The target is an adenosylmethionine decarboxylase from unclassified Candidatus Gracilibacteria.

Target sequence: MKGTHIISDLKEINFKNLKLDEKALKDFLSEIISKNGLTELGNYYHTFGKNNEITAVVALAESHISIHTWPEFSYVSLDIFVCNLKNDNSQKAKNIFYEILKFFGCKKYDYKELKRII

Starting nanobody, numbered sequentially rather than by an antibody scheme: QVQLVETGGGLVQAGGSLRLSCAASGRTSSIFIMAWFRQAPGTEREFVALIFWNGVTDYADSVKGRFVISRDNDKNMAYLQMNSLKSEDTAIYYCGAQFLRNGGTQDLYTGIDYWGQGTQVTVSS

Predicted structure:
């Protein structure tokens, strides 16, 4: 059994133009998870009032997505983990990553893909 | 070890249309993004459009609504449908490919790993 774990640093994000809040992020993530045929089991979102930083963790069937936004640094940290129990879900992880890049208007990023083996 | 070959350029009247094609060969399964850039004489090469392997697209503001990028992963082709062409669209059009690299910083609009030779598009008034 394999898993795909994507870790990324999204850089130079223009949060002023994005006008991001918790609801917008939650609606977006729920939509792309469903579109990519993944099952969302639960989520937790928290907004820190001083700088409007959002922490999001979304539990998927045997996997997860986490996002932390840092507007004062124009930065987003991103974790996407999908497990390949029956099917190769690595393309689903990459699809979700691409959608997240577009959602944030991200032009510059670091990317690491780790393989998980049981 | 990817090679890109553009076709479909030519002379067209303002208001007309052209379709550019980019054929990719070699290690094409790793291509994350295919893109079109253009360069007019005396200018820097500028972004036109990009498409992720999963069909997500982005466009330069100057071509939005007039140009459509598409991709056929089975044939390793990218296409640029150019409509409502203007004289300012006159340029050499380059196909580019970017890999999704493990490690390091990448830039979607300037981090092209491979370029084609280019195809001339000339829009006459």
């Amino acid at each position: 059994m394999k898993g795909t774990h994507i870790i990324s640093d999204l850089k130079e994000i223009n949060f002023k133009n994005l006008k991001l809040d918790e609801k917008a992020l939650k609606d977006f993530l729920s939509e792309i998870i469903s579109k990519n045929g993944l099952t969302e089991l639960g989520n937790y979102y928290h907004t820190f009032g001083k700088n409007n930083e959002i922490t999001a963790v979304v539990a998927l069937a045997e996997s997860h997505i986490s996002i932390h936004t840092w507007p004062e640094f124009s930065y987003v940290s991103l974790d996407i983990f999908v497990c390949n129990l029956k099917n190769d879900n690595s393309q689903k992880a990459k699809n979700i990553f691409y959608e997240i890049l577009k959602f944030f208007g991200c032009k510059k990023y670091d990317y690491k893909e780790l393989k998980r083996i049981i | 070890q990817v090679q890109l070959v553009e076709t479909g350029g030519g002379l067209v009247q303002a208001g007309g249309s052209l379709r550019l094609s980019c054929a990719a060969s070699g290690r094409t399964s790793s291509i994350f993004i295919m893109a079109w850039f253009r360069q007019a004489p005396g200018t820097e090469r500028e972004f036109v459009a990009l498409i992720f392997w999963n069909g997500v697209t982005d466009y330069a503001d100057s071509v939005k609504g007039r140009f459509v990028i598409s991709r056929d992963n089975d044939k390793n082709m990218a296409y640029l449908q150019m409509n409502s062409l203007k004289s300012e669209d006159t340029a050499i059009y380059y196909c580019g490919a970017q890999f999704l690299r493990n490690g390091g910083t990448q830039d979607l609009y300037t981090g092209i790993d491979y370029w084609g030779q280019g195809t001339q598009v000339t829009v006459s008034s």

Every structure here is a computed model, and every binding outcome is a prediction drawn from those models.

## Trial 1: Positions 53, 98 and 112

What do p.Trp53Glu, p.Gln98Leu and p.Ile112Tyr do for the starting binder? Computed binding goes up sharply, and this design becomes the baseline for further edits.

The starting nanobody cannot be placed reliably on the target. Now Glu53, in the binder's CDR2 loop, hydrogen-bonds to Gln91 and Tyr98 on a target helix and rests against the tyrosine. The two edited CDR3 residues make no lasting contact. Glu53 is a plausible anchor, though its effect is not isolated.

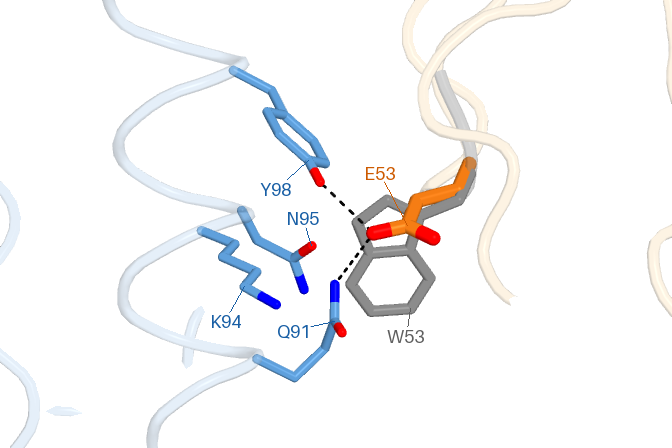
The p.Trp53Glu edit near target Gln91, Lys94, Asn95 and Tyr98, with the old side chain gray, the new one orange and target residues blue. These views use one predicted model apiece and draw its polar contacts as dashes; the discussion ignores those that don't recur across predictions.

## Trial 2: Positions 33, 57 and 109

How does the binder fare with p.Ile33Val, p.Thr57Ala and p.Tyr109Glu? It scores above the baseline, and all three edits are kept.

Position 33 stays off the target, 57 keeps its backbone hydrogen bond to target Lys102, and 109 still meets target Lys107, whose positive charge may favor glutamate. Binder Phe47 and Leu50 also settle against Lys107, while binder Asp58 loses a salt bridge to Lys102. No single edit can take the credit.

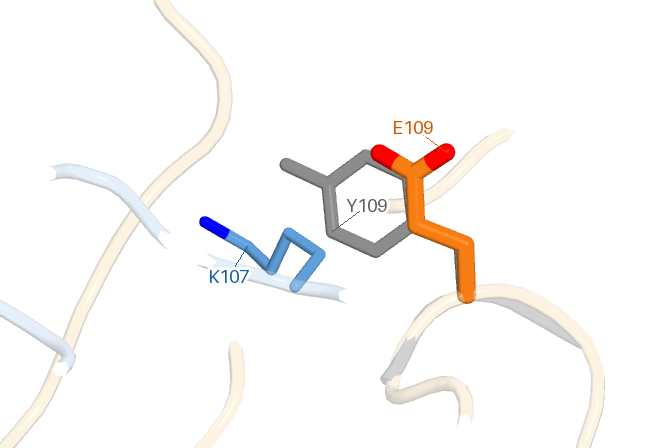
The p.Tyr109Glu edit beside target Lys107.

## Trial 3: Positions 56 and 100

Do p.Val56Ile and p.Leu100Ile make a difference? Computed binding holds about level, and the baseline stays.

In CDR2, Ile56 adds target Tyr98 to valine's contacts with Glu99 and Lys102. In CDR3, Ile100 lies against target Tyr111 as leucine does. Both sites appear to tolerate a similar hydrophobic side chain.

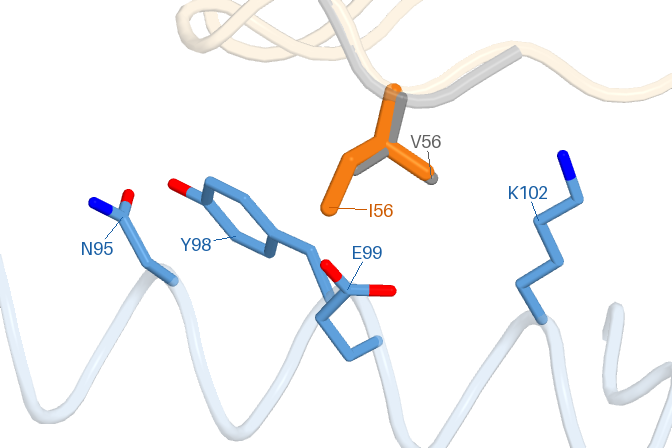
The p.Val56Ile edit with target Asn95, Tyr98, Glu99 and Lys102.

## Trial 4: Positions 53 and 109

What follows from p.Glu53Gly with p.Glu109Tyr? Computed binding goes down, so neither is kept.

Lacking a side chain, Gly53 loses the hydrogen bonds to target Gln91 and Tyr98 and only grazes the latter. Binder Tyr109 still contacts target Lys107, but offers no opposite charge. Either loss could account for the drop.

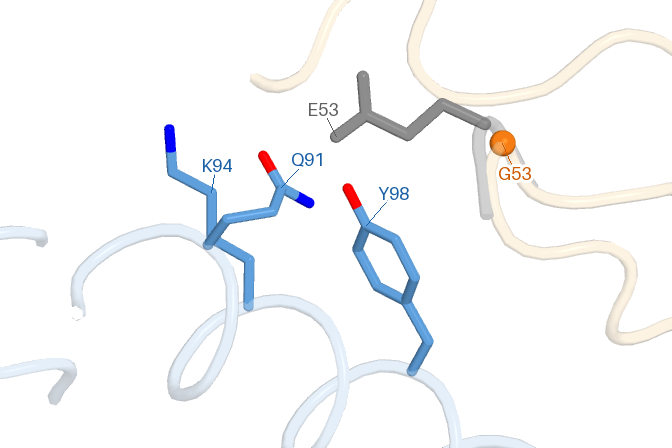
The p.Glu53Gly edit near target Gln91, Lys94 and Tyr98.

## Trial 5: Position 31

And p.Ile31Thr alone, in CDR1? This variant scores above the baseline and replaces it.

Neither residue touches the target consistently, so the contacts do not explain the gain, even though it belongs to this one edit.

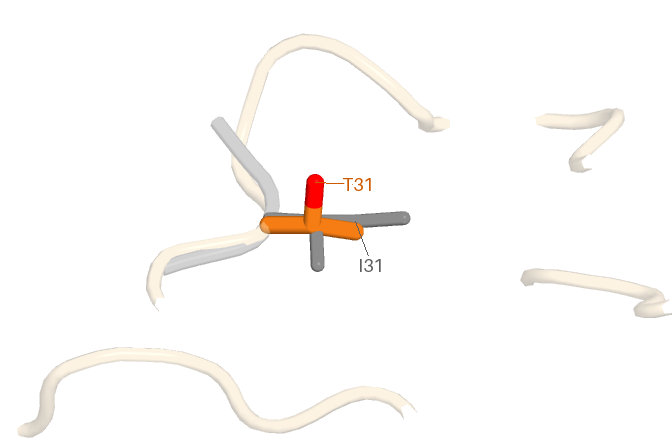
The p.Ile31Thr edit, with no target residue near enough to draw.

## Trial 6: Positions 57, 104 and 108

Where do p.Ala57Thr, p.Gly104Val and p.Leu108Pro leave the design? It scores far below the baseline and is set aside.

In the baseline, CDR3 residues Gly104 and Leu108 bond backbone to backbone with target Tyr111 and Lys107, respectively. Their replacements only brush those partners. Proline has no amide hydrogen to donate, and valine restricts the backbone more than glycine, so either may disrupt the pairing. CDR2 loosens too, losing hydrogen bonds from position 57 to target Lys102 and from Glu53 to target Gln91.

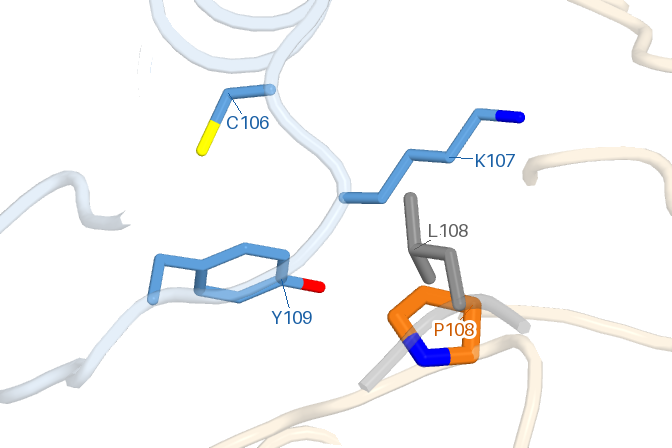
The p.Leu108Pro edit with target Cys106, Lys107 and Tyr109.

## Trial 7: Positions 52 and 53

What happens when CDR2 takes p.Phe52Pro and p.Glu53Thr? The pair sends computed binding down, and the baseline stands.

Phe52 lies against target Tyr98 and Leu101, whereas proline reaches only Tyr98. Thr53 keeps a hydrogen bond to target Gln91 but trades Tyr98 for Asn95. Although new contacts form with target Phe97, binder Phe47 and Leu50 leave target Lys107. The smaller pair may fit the helix less well.

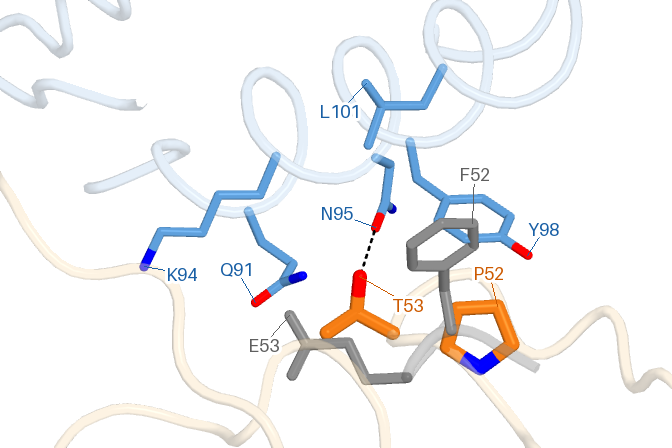
The p.Phe52Pro and p.Glu53Thr edits near target Gln91, Asn95, Tyr98 and Leu101.

## Trial 8: Positions 32, 50 and 100

How do p.Phe32Asp, p.Leu50Asn and p.Leu100Tyr add up? They leave computed binding about the same and are not carried forward.

Asp32 exchanges phenylalanine's packing on target Tyr98 and Tyr109 for a hydrogen bond to Tyr98, and Asn50 largely lets go of target Lys107. Tyr100 stays against target Tyr111 and adds a hydrogen bond to Glu113. Binder Glu53 gains a salt bridge to target Lys94 but loses its bond to Tyr98. Gains and losses may simply cancel.

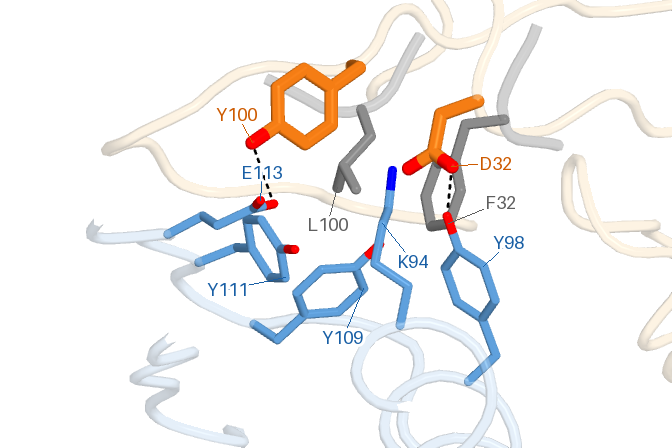
The p.Leu100Tyr and p.Phe32Asp edits among target Tyr98, Tyr109, Tyr111 and Glu113.

## Trial 9: Positions 53, 105 and 106

What would you expect from p.Glu53Gly, p.Thr105Gly and p.Gln106Ser? Computed binding goes down steeply, and the edits are dropped.

Gly53 gives up glutamate's hold on the helix. Thr105 rests on target Lys108 and hydrogen-bonds to Asp110, and glycine does neither. Ser106 preserves glutamine's backbone pairing with target Tyr109. Weakening the helix and strand contacts together may explain the size of the fall.

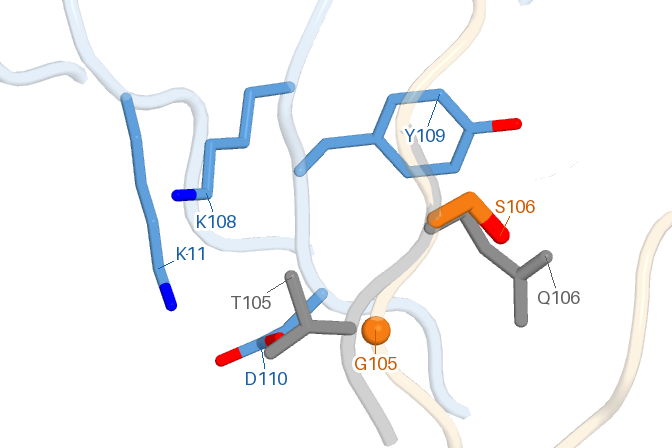
The p.Gln106Ser and p.Thr105Gly edits with target Lys11, Lys108, Tyr109 and Asp110.

## Trial 10: Positions 102 and 108

Which way do p.Asn102Leu and p.Leu108Val move the design? It scores far below the baseline, which is retained.

Before the edits, Asn102 hydrogen-bonds to the backbone of target Glu113, and Leu108 nestles against target Lys107 and Tyr109. Afterward, no dependable bound arrangement emerges. Leucine's side chain cannot hydrogen-bond, and valine is shorter than leucine, so both ends of this CDR3 stretch may suffer.

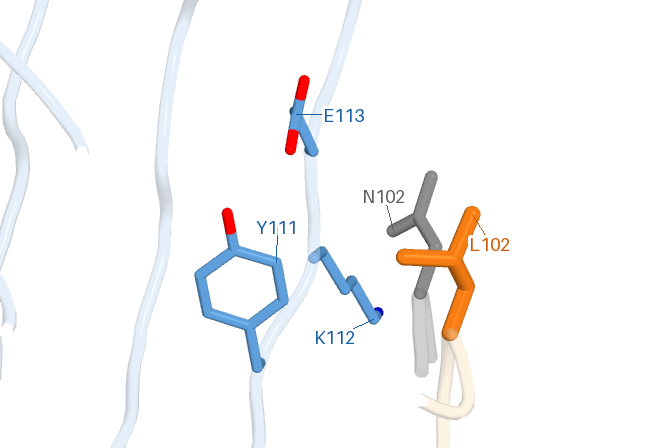
The p.Asn102Leu edit near target Tyr111, Lys112 and Glu113.

## Trial 11: Position 100

What does adding a charge through p.Leu100Arg do? Computed binding hardly moves, and leucine stays.

In place of leucine's contact with target Tyr111, arginine hydrogen-bonds to Tyr98 but sits near the target's positively charged Lys94. Repulsion may offset the new bond.

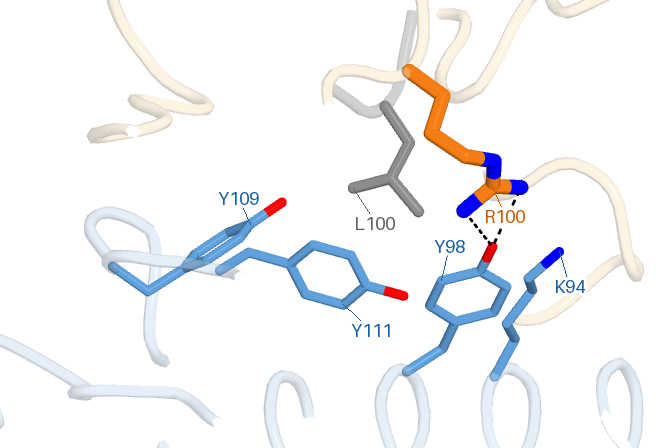
The p.Leu100Arg edit among target Lys94, Tyr98, Tyr109 and Tyr111.

## Trial 12: Positions 101, 103 and 108

How about p.Arg101Pro, p.Gly103Arg and p.Leu108Tyr? Together they bring computed binding far down, and none is adopted.

In the baseline, Arg101 only skims target Tyr111, while Gly103 and Leu108 pair with the target backbone at Tyr111 and Lys107. The variant cannot be positioned with confidence, so its contacts are unknown. Added stiffness or bulk may keep CDR3 from lying along the strand.

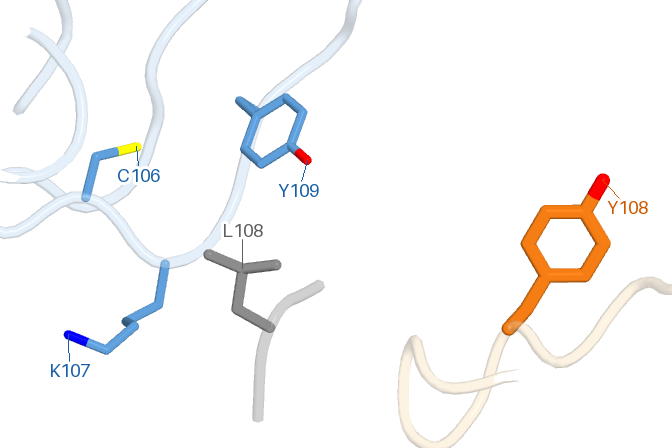
The p.Leu108Tyr edit, laid onto the earlier design's pose, with target Cys106, Lys107 and Tyr109.

## Trial 13: Positions 31 and 57

What if p.Thr31Ile and p.Ala57Thr restore two starting residues? The result scores below the baseline, so Thr31 and Ala57 remain.

Position 31 is still away from the target, and 57 keeps its backbone bond to target Lys102, though binder Leu50 loses contact with target Lys107. Undoing the edit from trial 5 could be enough, which leaves the role of position 57 unsettled.

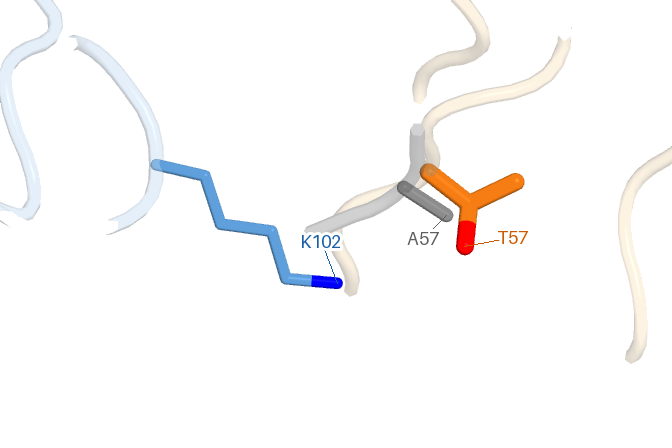
The p.Ala57Thr edit beside target Lys102.

## Trial 14: Positions 102, 107 and 108

What comes of p.Asn102Lys, p.Asp107Glu and p.Leu108Phe? Computed binding goes down by a wide margin, and the baseline is unchanged.

The modeled complex is too uncertain to show new contacts. Baseline Asp107 has only a glancing touch on the target, whereas Asn102 and Leu108 bond to target Glu113 and Lys107. Their replacement seems the likelier cause, but the edits are not separated.

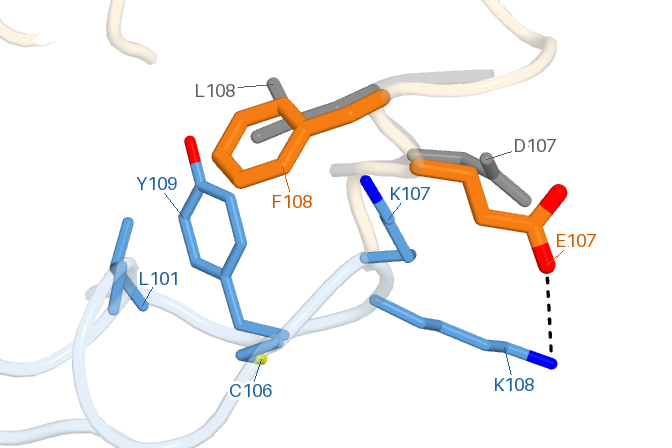
The p.Leu108Phe and p.Asp107Glu edits near target Lys107, Lys108 and Tyr109.

## Trial 15: Positions 30 and 54

What is the effect of trimming side chains with p.Ser30Gly and p.Asn54Ala? Computed binding goes up, and both edits enter the baseline.

Position 30 has no persistent contact either way. Asn54 hydrogen-bonds to target Asn95 and leans on Asn95 and Tyr98, while alanine sits against target Gln91 instead. The contacts offer no clear reason for the gain, but they show that this hydrogen bond is dispensable in the model.

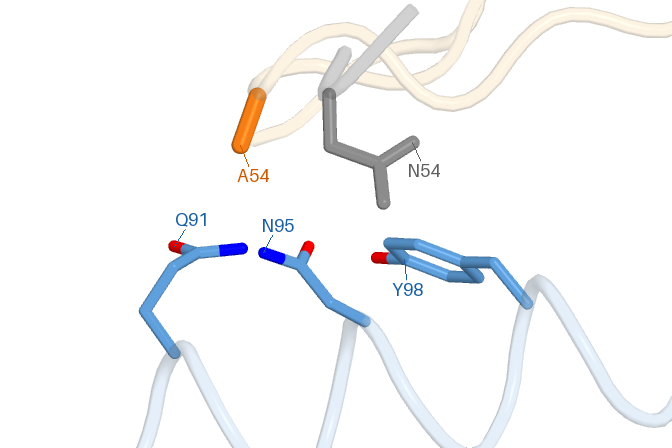
The p.Asn54Ala edit with target Gln91, Asn95 and Tyr98.

## Trial 16: Positions 105, 106 and 109

How does a binder with p.Thr105Asn, p.Gln106Val and p.Glu109Tyr compare? It scores below the baseline and is not kept.

Asn105 retains the hydrogen bond to target Asp110 and adds one to Lys11, but loses threonine's contact with Lys108. Val106 maintains the backbone pairing with target Tyr109. The binder's own Tyr109 presses on target Lys107, which glutamate scarcely reaches. Losing threonine's packing or glutamate's charge may outweigh the added contacts.

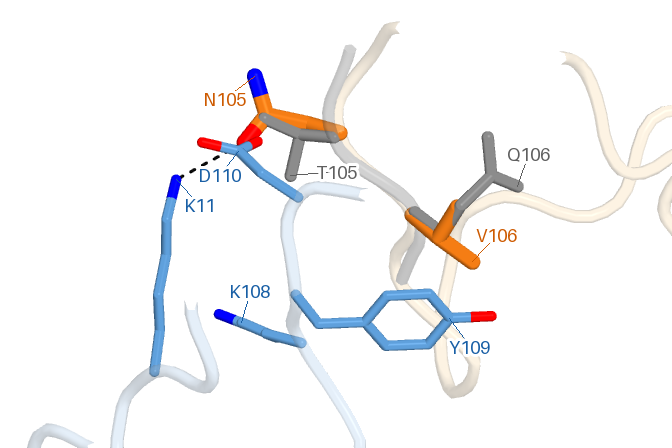
The p.Thr105Asn and p.Gln106Val edits with target Lys11, Lys108, Tyr109 and Asp110.

## What does this target want?

The best design comes from trial 15 and scores far above the start, with a confidently predicted interface. It carries p.Ser30Gly, p.Ile31Thr, p.Ile33Val, p.Trp53Glu, p.Asn54Ala, p.Thr57Ala, p.Gln98Leu, p.Tyr109Glu and p.Ile112Tyr.

Final sequence: QVQLVETGGGLVQAGGSLRLSCAASGRTSGTFVMAWFRQAPGTEREFVALIFEAGVADYADSVKGRFVISRDNDKNMAYLQMNSLKSEDTAIYYCGALFLRNGGTQDLETGYDYWGQGTQVTVSS

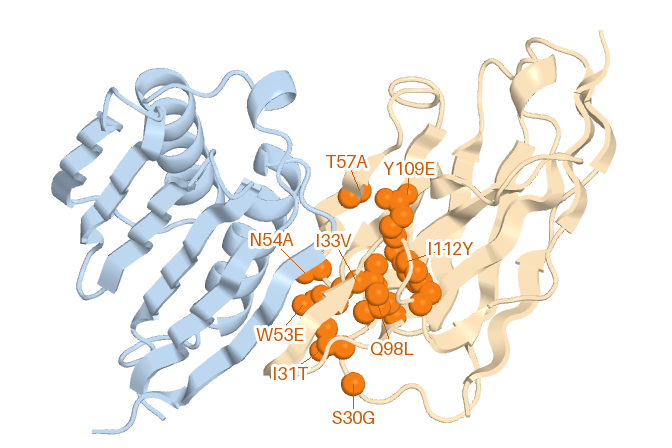
The final complex, with the target pale blue, the binder pale orange and side chains that differ from the start as orange spheres.

The predictions favor a CDR3 that pairs backbone to backbone with target Lys107, Tyr109 and Tyr111. In the binder, that goes with glycines at 103 and 104, hydrogen-bonding Asn102 and Thr105, and leucine at 108. Position 106 keeps its backbone bond with every side chain tried.

Against the target helix, they favor aromatic Phe52, acidic Glu53 reaching target Gln91 and Tyr98, and compact nonpolar residues at 54, 56 and 57. Around target Lys107, the best model places the binder's hydrophobic Phe47 and Leu50 and a salt bridge from Asp58. Binder position 100 tolerates varied side chains, and threonine is preferred to isoleucine at 31.

The predictions disfavor designs that shorten Glu53, enlarge the paired CDR3 glycines, return binder position 109 to tyrosine or replace Leu108. Each of these is tested only alongside other edits, but every design lacking Leu108 scores far below its baseline.